# Supplementary Note: Single Substitutions in a Helical Minibinder Against a COQ10 START Domain-Containing Protein

## Target and binding site

The target is a coenzyme Q-binding protein, a COQ10 START domain-containing protein from the Terrabacteria group; the sequence shown may be one domain of it. The binder is a 90-residue minibinder built largely of helices. Every structure and every ranking described here comes from computation; none has been measured in an experiment.

Target sequence: MGQRLQEDGIHVTETVTIWRPVTQVYAFWRDFSNLPQIMRHLERVDVLDERHSHWVAKAPAGTTVEWDAEIVADRPDELITWRSREGTGVENAGAVHFNALPGGQGSEVRVELQYNPPGGAVGAAVAKLFGEEPRQQVQEDLHRFKKMMENGKAI

Starting binder sequence: DDYSEEEEADAARRLYRRLARRYGESLFVKLAIFFRFLRETGADRASAEDYWEYLRRTFPGIPPEDPEEAERLRRYAIGAFRFLYRAYRR

The site on the target is mostly hydrophobic. One helical stretch offers Ala121, Val122, Ala125, Val126, Leu129 and Phe130, with Glu133 adding a negative charge. Beside it, strand residues Trp67, Asn92 and Tyr115 and loop residues Thr88 and Val90 form a second patch, and the loops around His41 and Pro60 to Val65 complete the edge.

In the starting binder, helix 2 lies at the centre. Its Leu27, Phe28, Leu31 and Phe35 meet hydrophobic target residues, while its Lys30 forms a salt bridge with the target's Glu133. Helices 1 and 4 cover the target's helix, chiefly through Tyr16 and Phe83. Each candidate below is compared with the parent, the best design so far.

## Leu31Asn

Leu31, in helix 2 of the binder, touches the target's Val90 and Val126. The substitution replaces a hydrophobic side chain with a polar amide of similar size.

With Leu31Asn, the binder is predicted to hold the target less firmly, and the parent is kept. The model gives no dependable placement for this variant, so its contacts cannot be read. A likely reason is that a polar group is poorly suited to a spot between two valines.

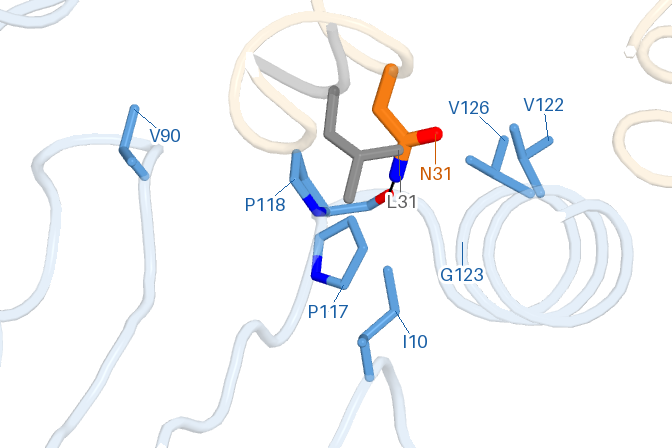
Close-up of Leu31Asn, with the old side chain gray, the new one orange and target residues, including Val90 and Val126, blue. These views use one predicted model apiece and draw its polar contacts as dashes; the discussion ignores those that don't recur across predictions.

## Phe28Trp

Phe28, also in helix 2, reaches the target's Trp67, Thr88, Val90, Asn92 and Tyr115. Tryptophan is larger but still aromatic.

The binder with Phe28Trp is predicted to match the parent, and Phe28 stays. Trp28 keeps Val90, Asn92 and Tyr115, gives up Trp67 and Thr88, and gains contact and a hydrogen bond with His41. The exchange of contacts probably evens out, since the aromatic character is preserved.

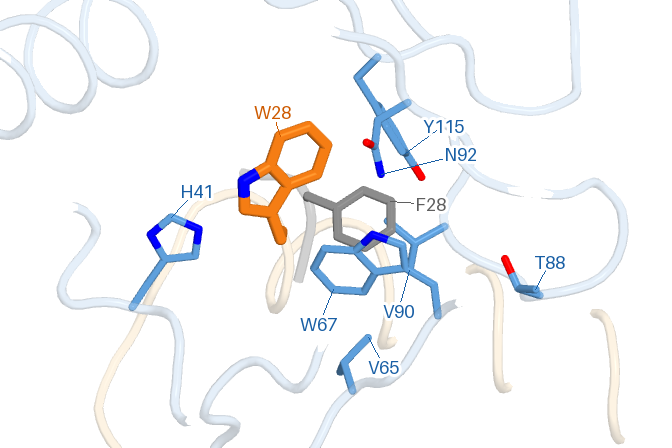
Close-up of Phe28Trp beside the target's His41, Trp67, Val90 and Tyr115.

## Ser26Thr

Ser26 sits in the loop before helix 2 and rests against the target's His41. Threonine adds one methyl group and keeps the hydroxyl.

The Ser26Thr variant is predicted to bind the target about as well, and the parent is retained. Thr26 makes the same single contact with His41, which fits so small a change.

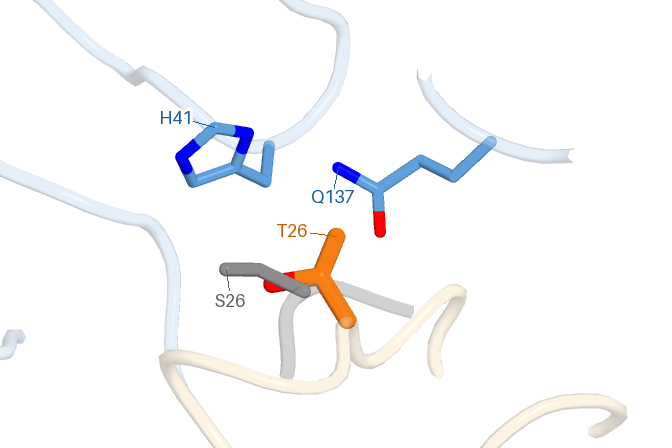
Close-up of Ser26Thr with the target's His41 and Gln137.

## Arg39Met

Arg39, near the end of helix 2, uses its side chain to hydrogen-bond to the backbone of the target's Thr88. Methionine removes both the charge and that bond.

With Arg39Met, the binder is predicted to hold the target just as firmly, so the parent does not change. Met39 makes only marginal contact with Thr88 and Gly89. The lost hydrogen bond was probably worth little overall, or is offset by contacts gained elsewhere, such as a salt bridge between the binder's Glu6 and the target's Lys128.

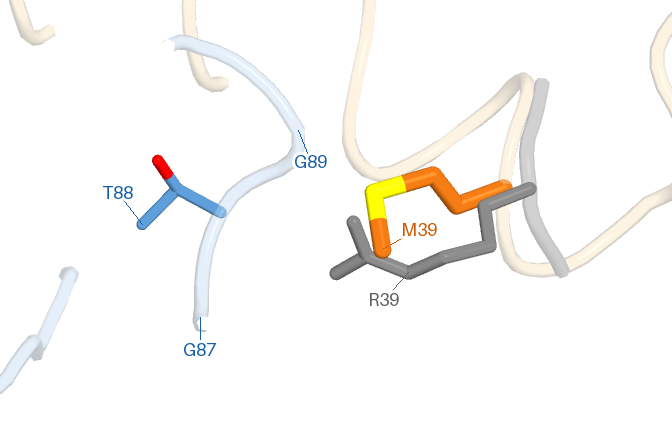
Close-up of Arg39Met with the target's Gly87, Thr88 and Gly89.

## Ala32Met

Ala32, in helix 2, touches the target's Thr88. Methionine is much longer and remains hydrophobic.

The binder with Ala32Met is predicted to match the parent, and Ala32 stays. Met32 extends to Val65 and Val90 while keeping Thr88, yet the added contacts bring no predicted gain; the contacts alone do not say why.

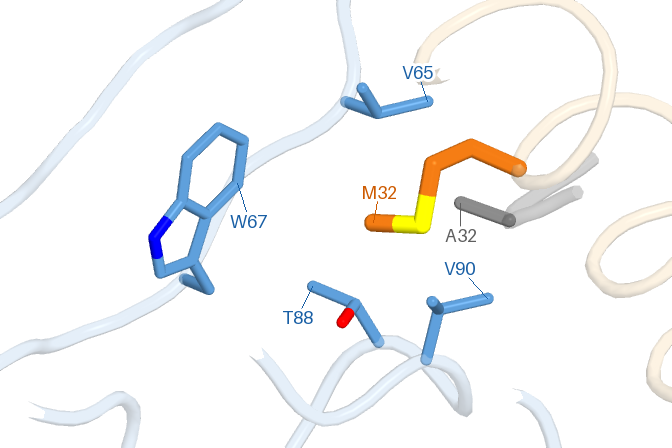
Close-up of Ala32Met with the target's Val65, Thr88 and Val90.

## Ala87Gln

Ala87, in helix 4, lies against the target's Ala121 and Val122. Glutamine is longer and ends in a polar amide.

The Ala87Gln variant is predicted to bind the target better, and it becomes the new parent. Gln87 keeps both contacts and adds Ala125, probably because the longer side chain reaches further. Helix 1 also shifts its contacts: Ala9 now meets Leu129, and Arg13 meets Phe130.

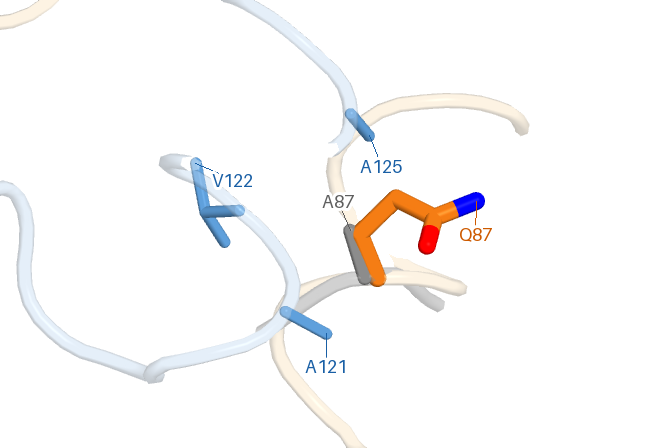
Close-up of Ala87Gln with the target's Ala121, Val122 and Ala125.

## Ala9Val

Ala9, in helix 1, touches the target's Leu129 in the current parent. Valine is bulkier and branched.

With Ala9Val, the binder is predicted to hold the target much less firmly, and Ala9 is kept. No reliable pose emerges for the variant, so the contacts offer no direct explanation. Crowding by the larger side chain is a plausible cause.

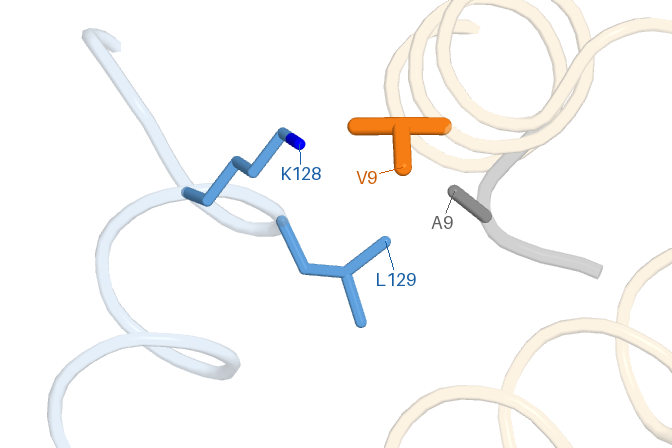
Close-up of Ala9Val with the target's Lys128 and Leu129.

## Ala32Ile

In the current parent, Ala32 touches both Val65 and Thr88 of the target. Isoleucine adds hydrophobic bulk.

The binder with Ala32Ile is predicted to underperform the parent, which remains in place. Ile32 meets Val65 and Val90 but loses Thr88, and the binder's Phe28 loses Thr88 too. The extra bulk may disturb the neighbouring fit.

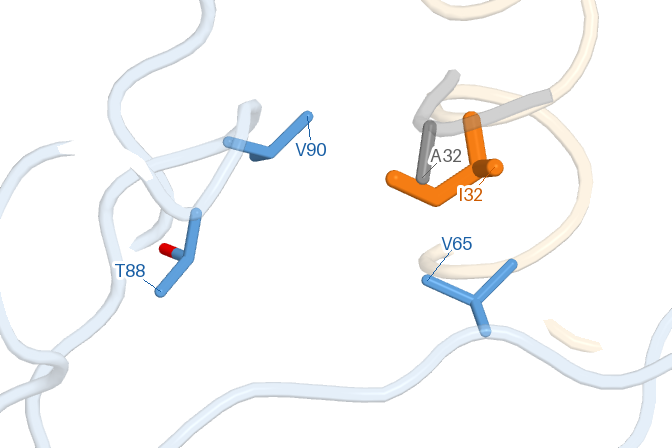
Close-up of Ala32Ile with the target's Val65, Thr88 and Val90.

## Gln87Phe

Gln87 touches the target's Ala121, Val122 and Ala125. Phenylalanine replaces its amide with a large aromatic ring.

The Gln87Phe variant is predicted to bind the target worse, and Gln87 is retained. Phe87 still meets Ala121 and Ala125, and its backbone bonds to that of Ala121, but contact with Val122 is gone. The ring may be too bulky for this spot.

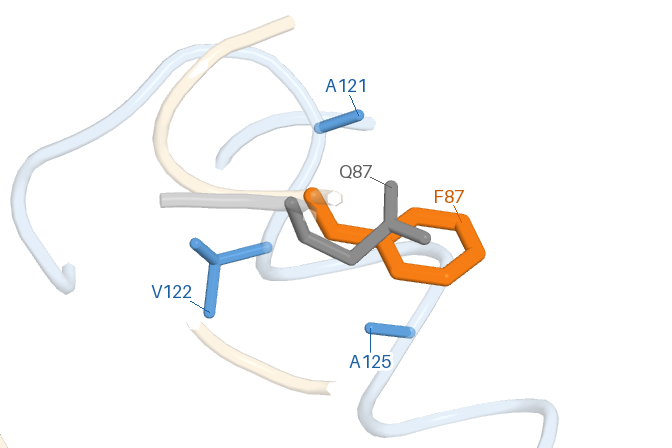
Close-up of Gln87Phe with the target's Ala121, Val122 and Ala125.

## Ala32Met beside Gln87

The earlier methionine substitution is tried again, now in the parent carrying Gln87, where Ala32 touches the target's Val65 and Thr88.

With Ala32Met, the binder is now predicted to hold the target less firmly, and Ala32 stays. Met32 contacts Val65 and Val90 but not Thr88, which Phe28 also loses. As with isoleucine, added bulk may be the problem in this background.

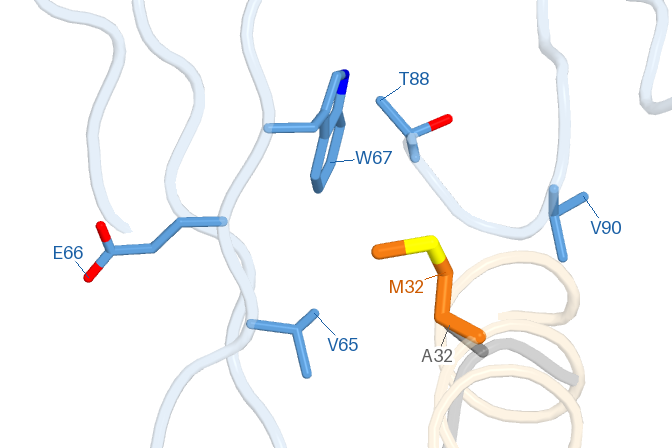
Close-up of Ala32Met in the Gln87 parent, with the target's Val65, Thr88 and Val90.

## Phe28Ile

Phe28 still spans the target's Trp67, Thr88, Val90, Asn92 and Tyr115. Isoleucine is hydrophobic but smaller, with no ring.

The binder with Phe28Ile is predicted to underperform the parent, and Phe28 is kept. Ile28 retains every contact except Thr88. Loss of aromatic surface is the likely cost.

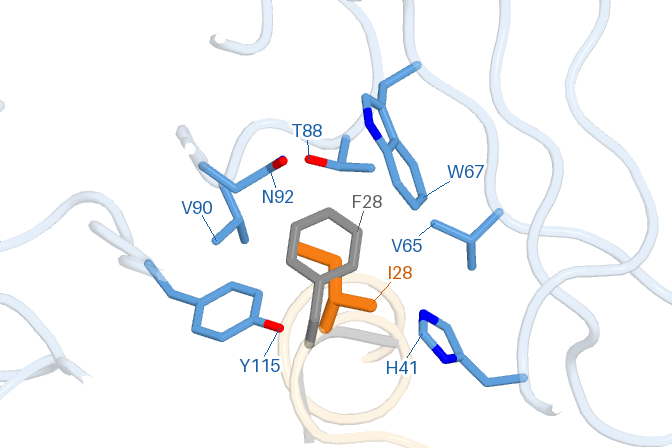
Close-up of Phe28Ile with the target's Trp67, Thr88, Val90 and Tyr115.

## Phe83Asp

Phe83, in helix 4, lies against the target's Ala125 and Leu129. Aspartate is small and negatively charged.

The Phe83Asp variant is predicted to bind the target much worse, and the parent stands. The variant has no trustworthy pose of its own. A charge facing two hydrophobic residues, with the ring gone, is the probable cause.

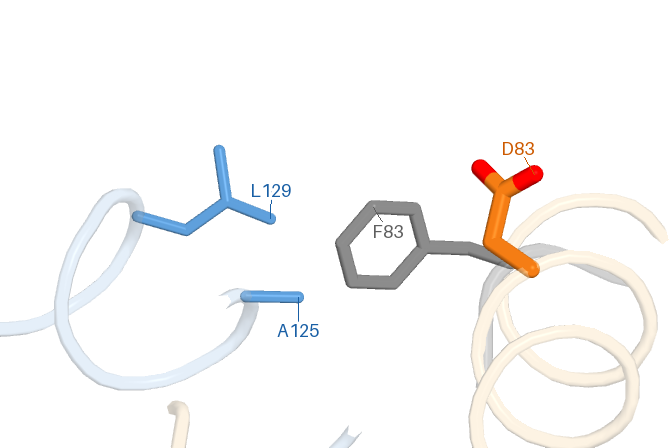
Close-up of Phe83Asp, laid onto the earlier design's pose, with the target's Ala125 and Leu129.

## Leu31Ile

Leu31 touches the target's Val126 in the current parent. Isoleucine has the same size and similar hydrophobicity, but branches closer to the backbone.

With Leu31Ile, the binder is predicted to hold the target less firmly, and Leu31 stays. The model does not place this variant with confidence. Hydrophobicity alone therefore seems insufficient here; side-chain shape may matter as well.

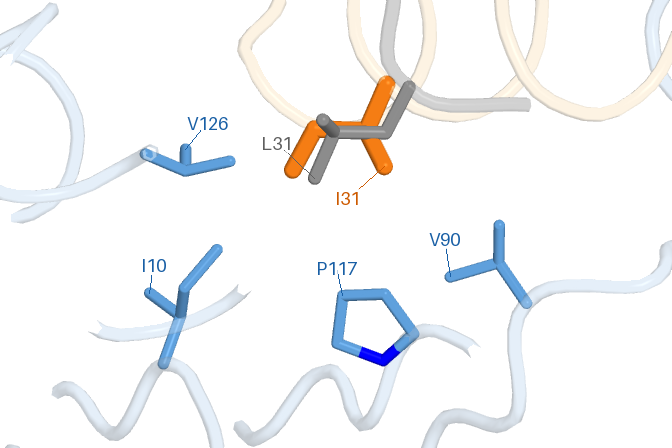
Close-up of Leu31Ile with the target's Ile10, Val90, Pro117 and Val126.

## Tyr88Gln

Tyr88, in helix 4, touches the target's Pro118. Glutamine is polar and lacks the aromatic ring.

The binder with Tyr88Gln is predicted to underperform the parent, so Tyr88 remains. The variant's pose is too uncertain to interpret, but losing a ring that rests on proline is a reasonable explanation.

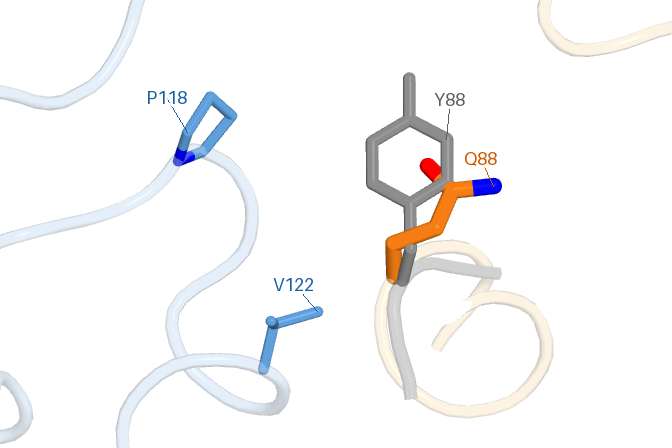
Close-up of Tyr88Gln with the target's Pro118 and Val122.

## Gln87Met

Gln87 is tested once more, at its contacts with the target's Ala121, Val122 and Ala125. Methionine has similar length but no amide.

The Gln87Met variant is predicted to bind the target worse, and Gln87 is kept. Met87 touches the same three residues, so its own contacts do not explain the result. The polar end of glutamine may be what helps.

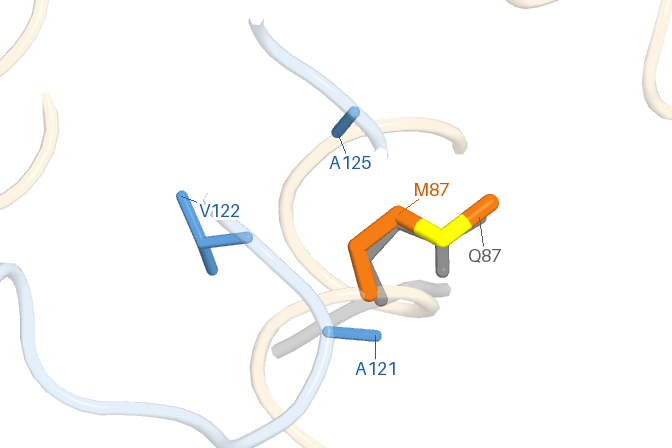
Close-up of Gln87Met with the target's Ala121, Val122 and Ala125.

## Phe28Leu

Phe28, with its five target contacts, is now replaced by leucine, another hydrophobic residue without a ring.

With Phe28Leu, the binder is predicted to hold the target less firmly, and the parent is unchanged. Leu28 keeps Trp67, Val90 and Tyr115 but loses Thr88 and Asn92, in line with a smaller side chain covering less of the patch.

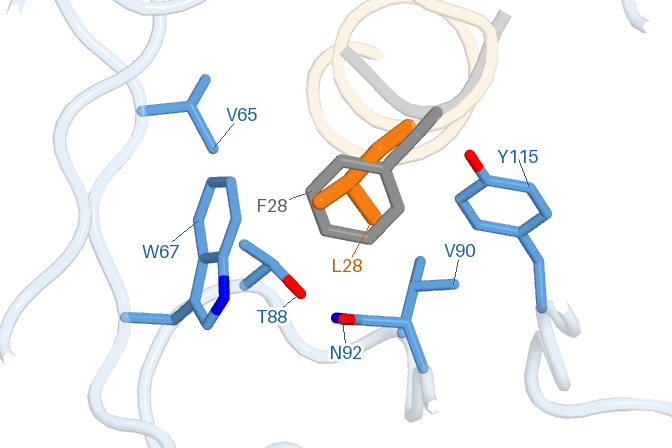
Close-up of Phe28Leu with the target's Trp67, Thr88, Val90, Asn92 and Tyr115.

## Phe59His

Phe59 sits in a loop of the binder and touches the target's Pro60. Histidine keeps an aromatic ring but is smaller and more polar.

The binder with Phe59His is predicted to outbind the parent by a wide margin, and it becomes the new parent. His59 makes the same contact with Pro60, so the gain is not explained locally. Elsewhere, the binder's Val29 and Ile33 now meet Val65, and Arg36 hydrogen-bonds to Thr63; how the substitution leads to these changes is unclear.

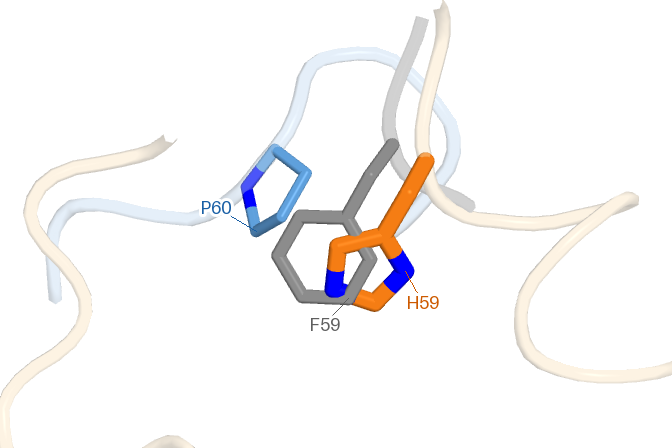
Close-up of Phe59His with the target's Pro60.

## Ala9Ile

Ala9 again touches the target's Leu129, now in the parent carrying Gln87 and His59. Isoleucine is larger still than valine.

The Ala9Ile variant is predicted to bind the target much worse, and Ala9 stays. Ile9 only grazes Leu129, and several contacts elsewhere disappear, including the hydrogen bond from Leu27's backbone to Glu133. Excess bulk is again the likely cause.

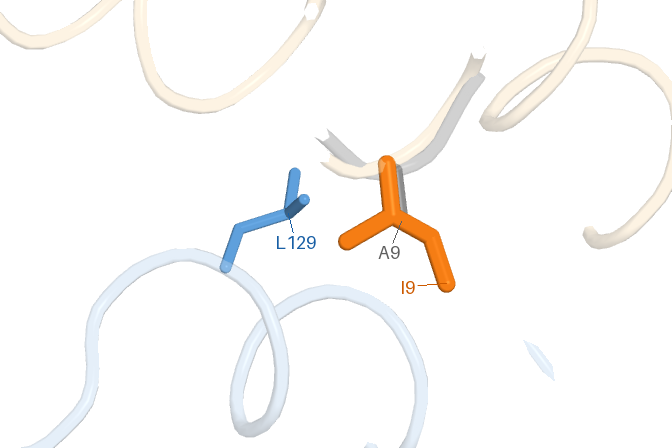
Close-up of Ala9Ile with the target's Leu129.

## Final design

The best design carries two substitutions, Ala87Gln and Phe59His, and is predicted to bind far better than the starting binder.

Final binder sequence: DDYSEEEEADAARRLYRRLARRYGESLFVKLAIFFRFLRETGADRASAEDYWEYLRRTHPGIPPEDPEEAERLRRYAIGAFRFLYRQYRR

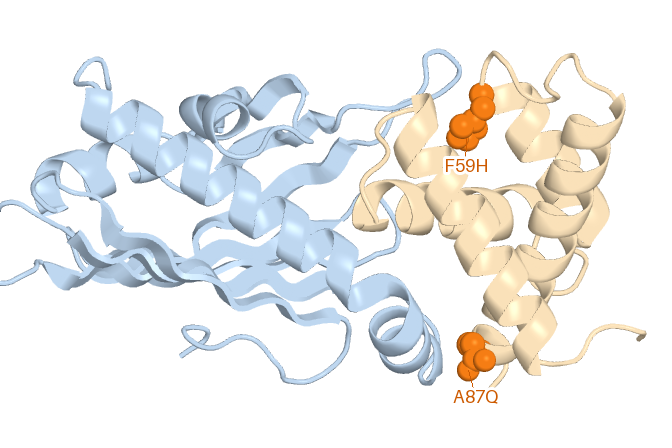
The whole final complex, with the target pale blue, the binder pale orange and the side chains that differ from the start as orange spheres.

## What this target wants from a binder

The predictions favor a hydrophobic core on helix 2. Position 28 calls for a large aromatic: tryptophan matches phenylalanine, though in the earlier parent, while isoleucine and leucine fall short. Position 31 favors leucine specifically, since both asparagine and isoleucine lose ground.

On helix 4, the predictions favor phenylalanine over aspartate at position 83 and tyrosine over glutamine at position 88; no other replacements were tried there. Position 87 does best with glutamine, ahead of alanine, phenylalanine and methionine, which suggests a long side chain with a polar end.

Small residues suit the tight places. Alanine at position 9 is strongly preferred to valine or isoleucine. At position 32 alanine is the safer choice, although methionine costs nothing before Gln87 is present. In the loop, histidine at position 59 is strongly favored over phenylalanine, for reasons the contacts leave open. Positions 26 and 39 tolerate the single changes tried.

What to avoid, on these predictions, is charge against the target's Ala125 and Leu129, added bulk near Leu129, and the assumption that more contacts mean tighter binding.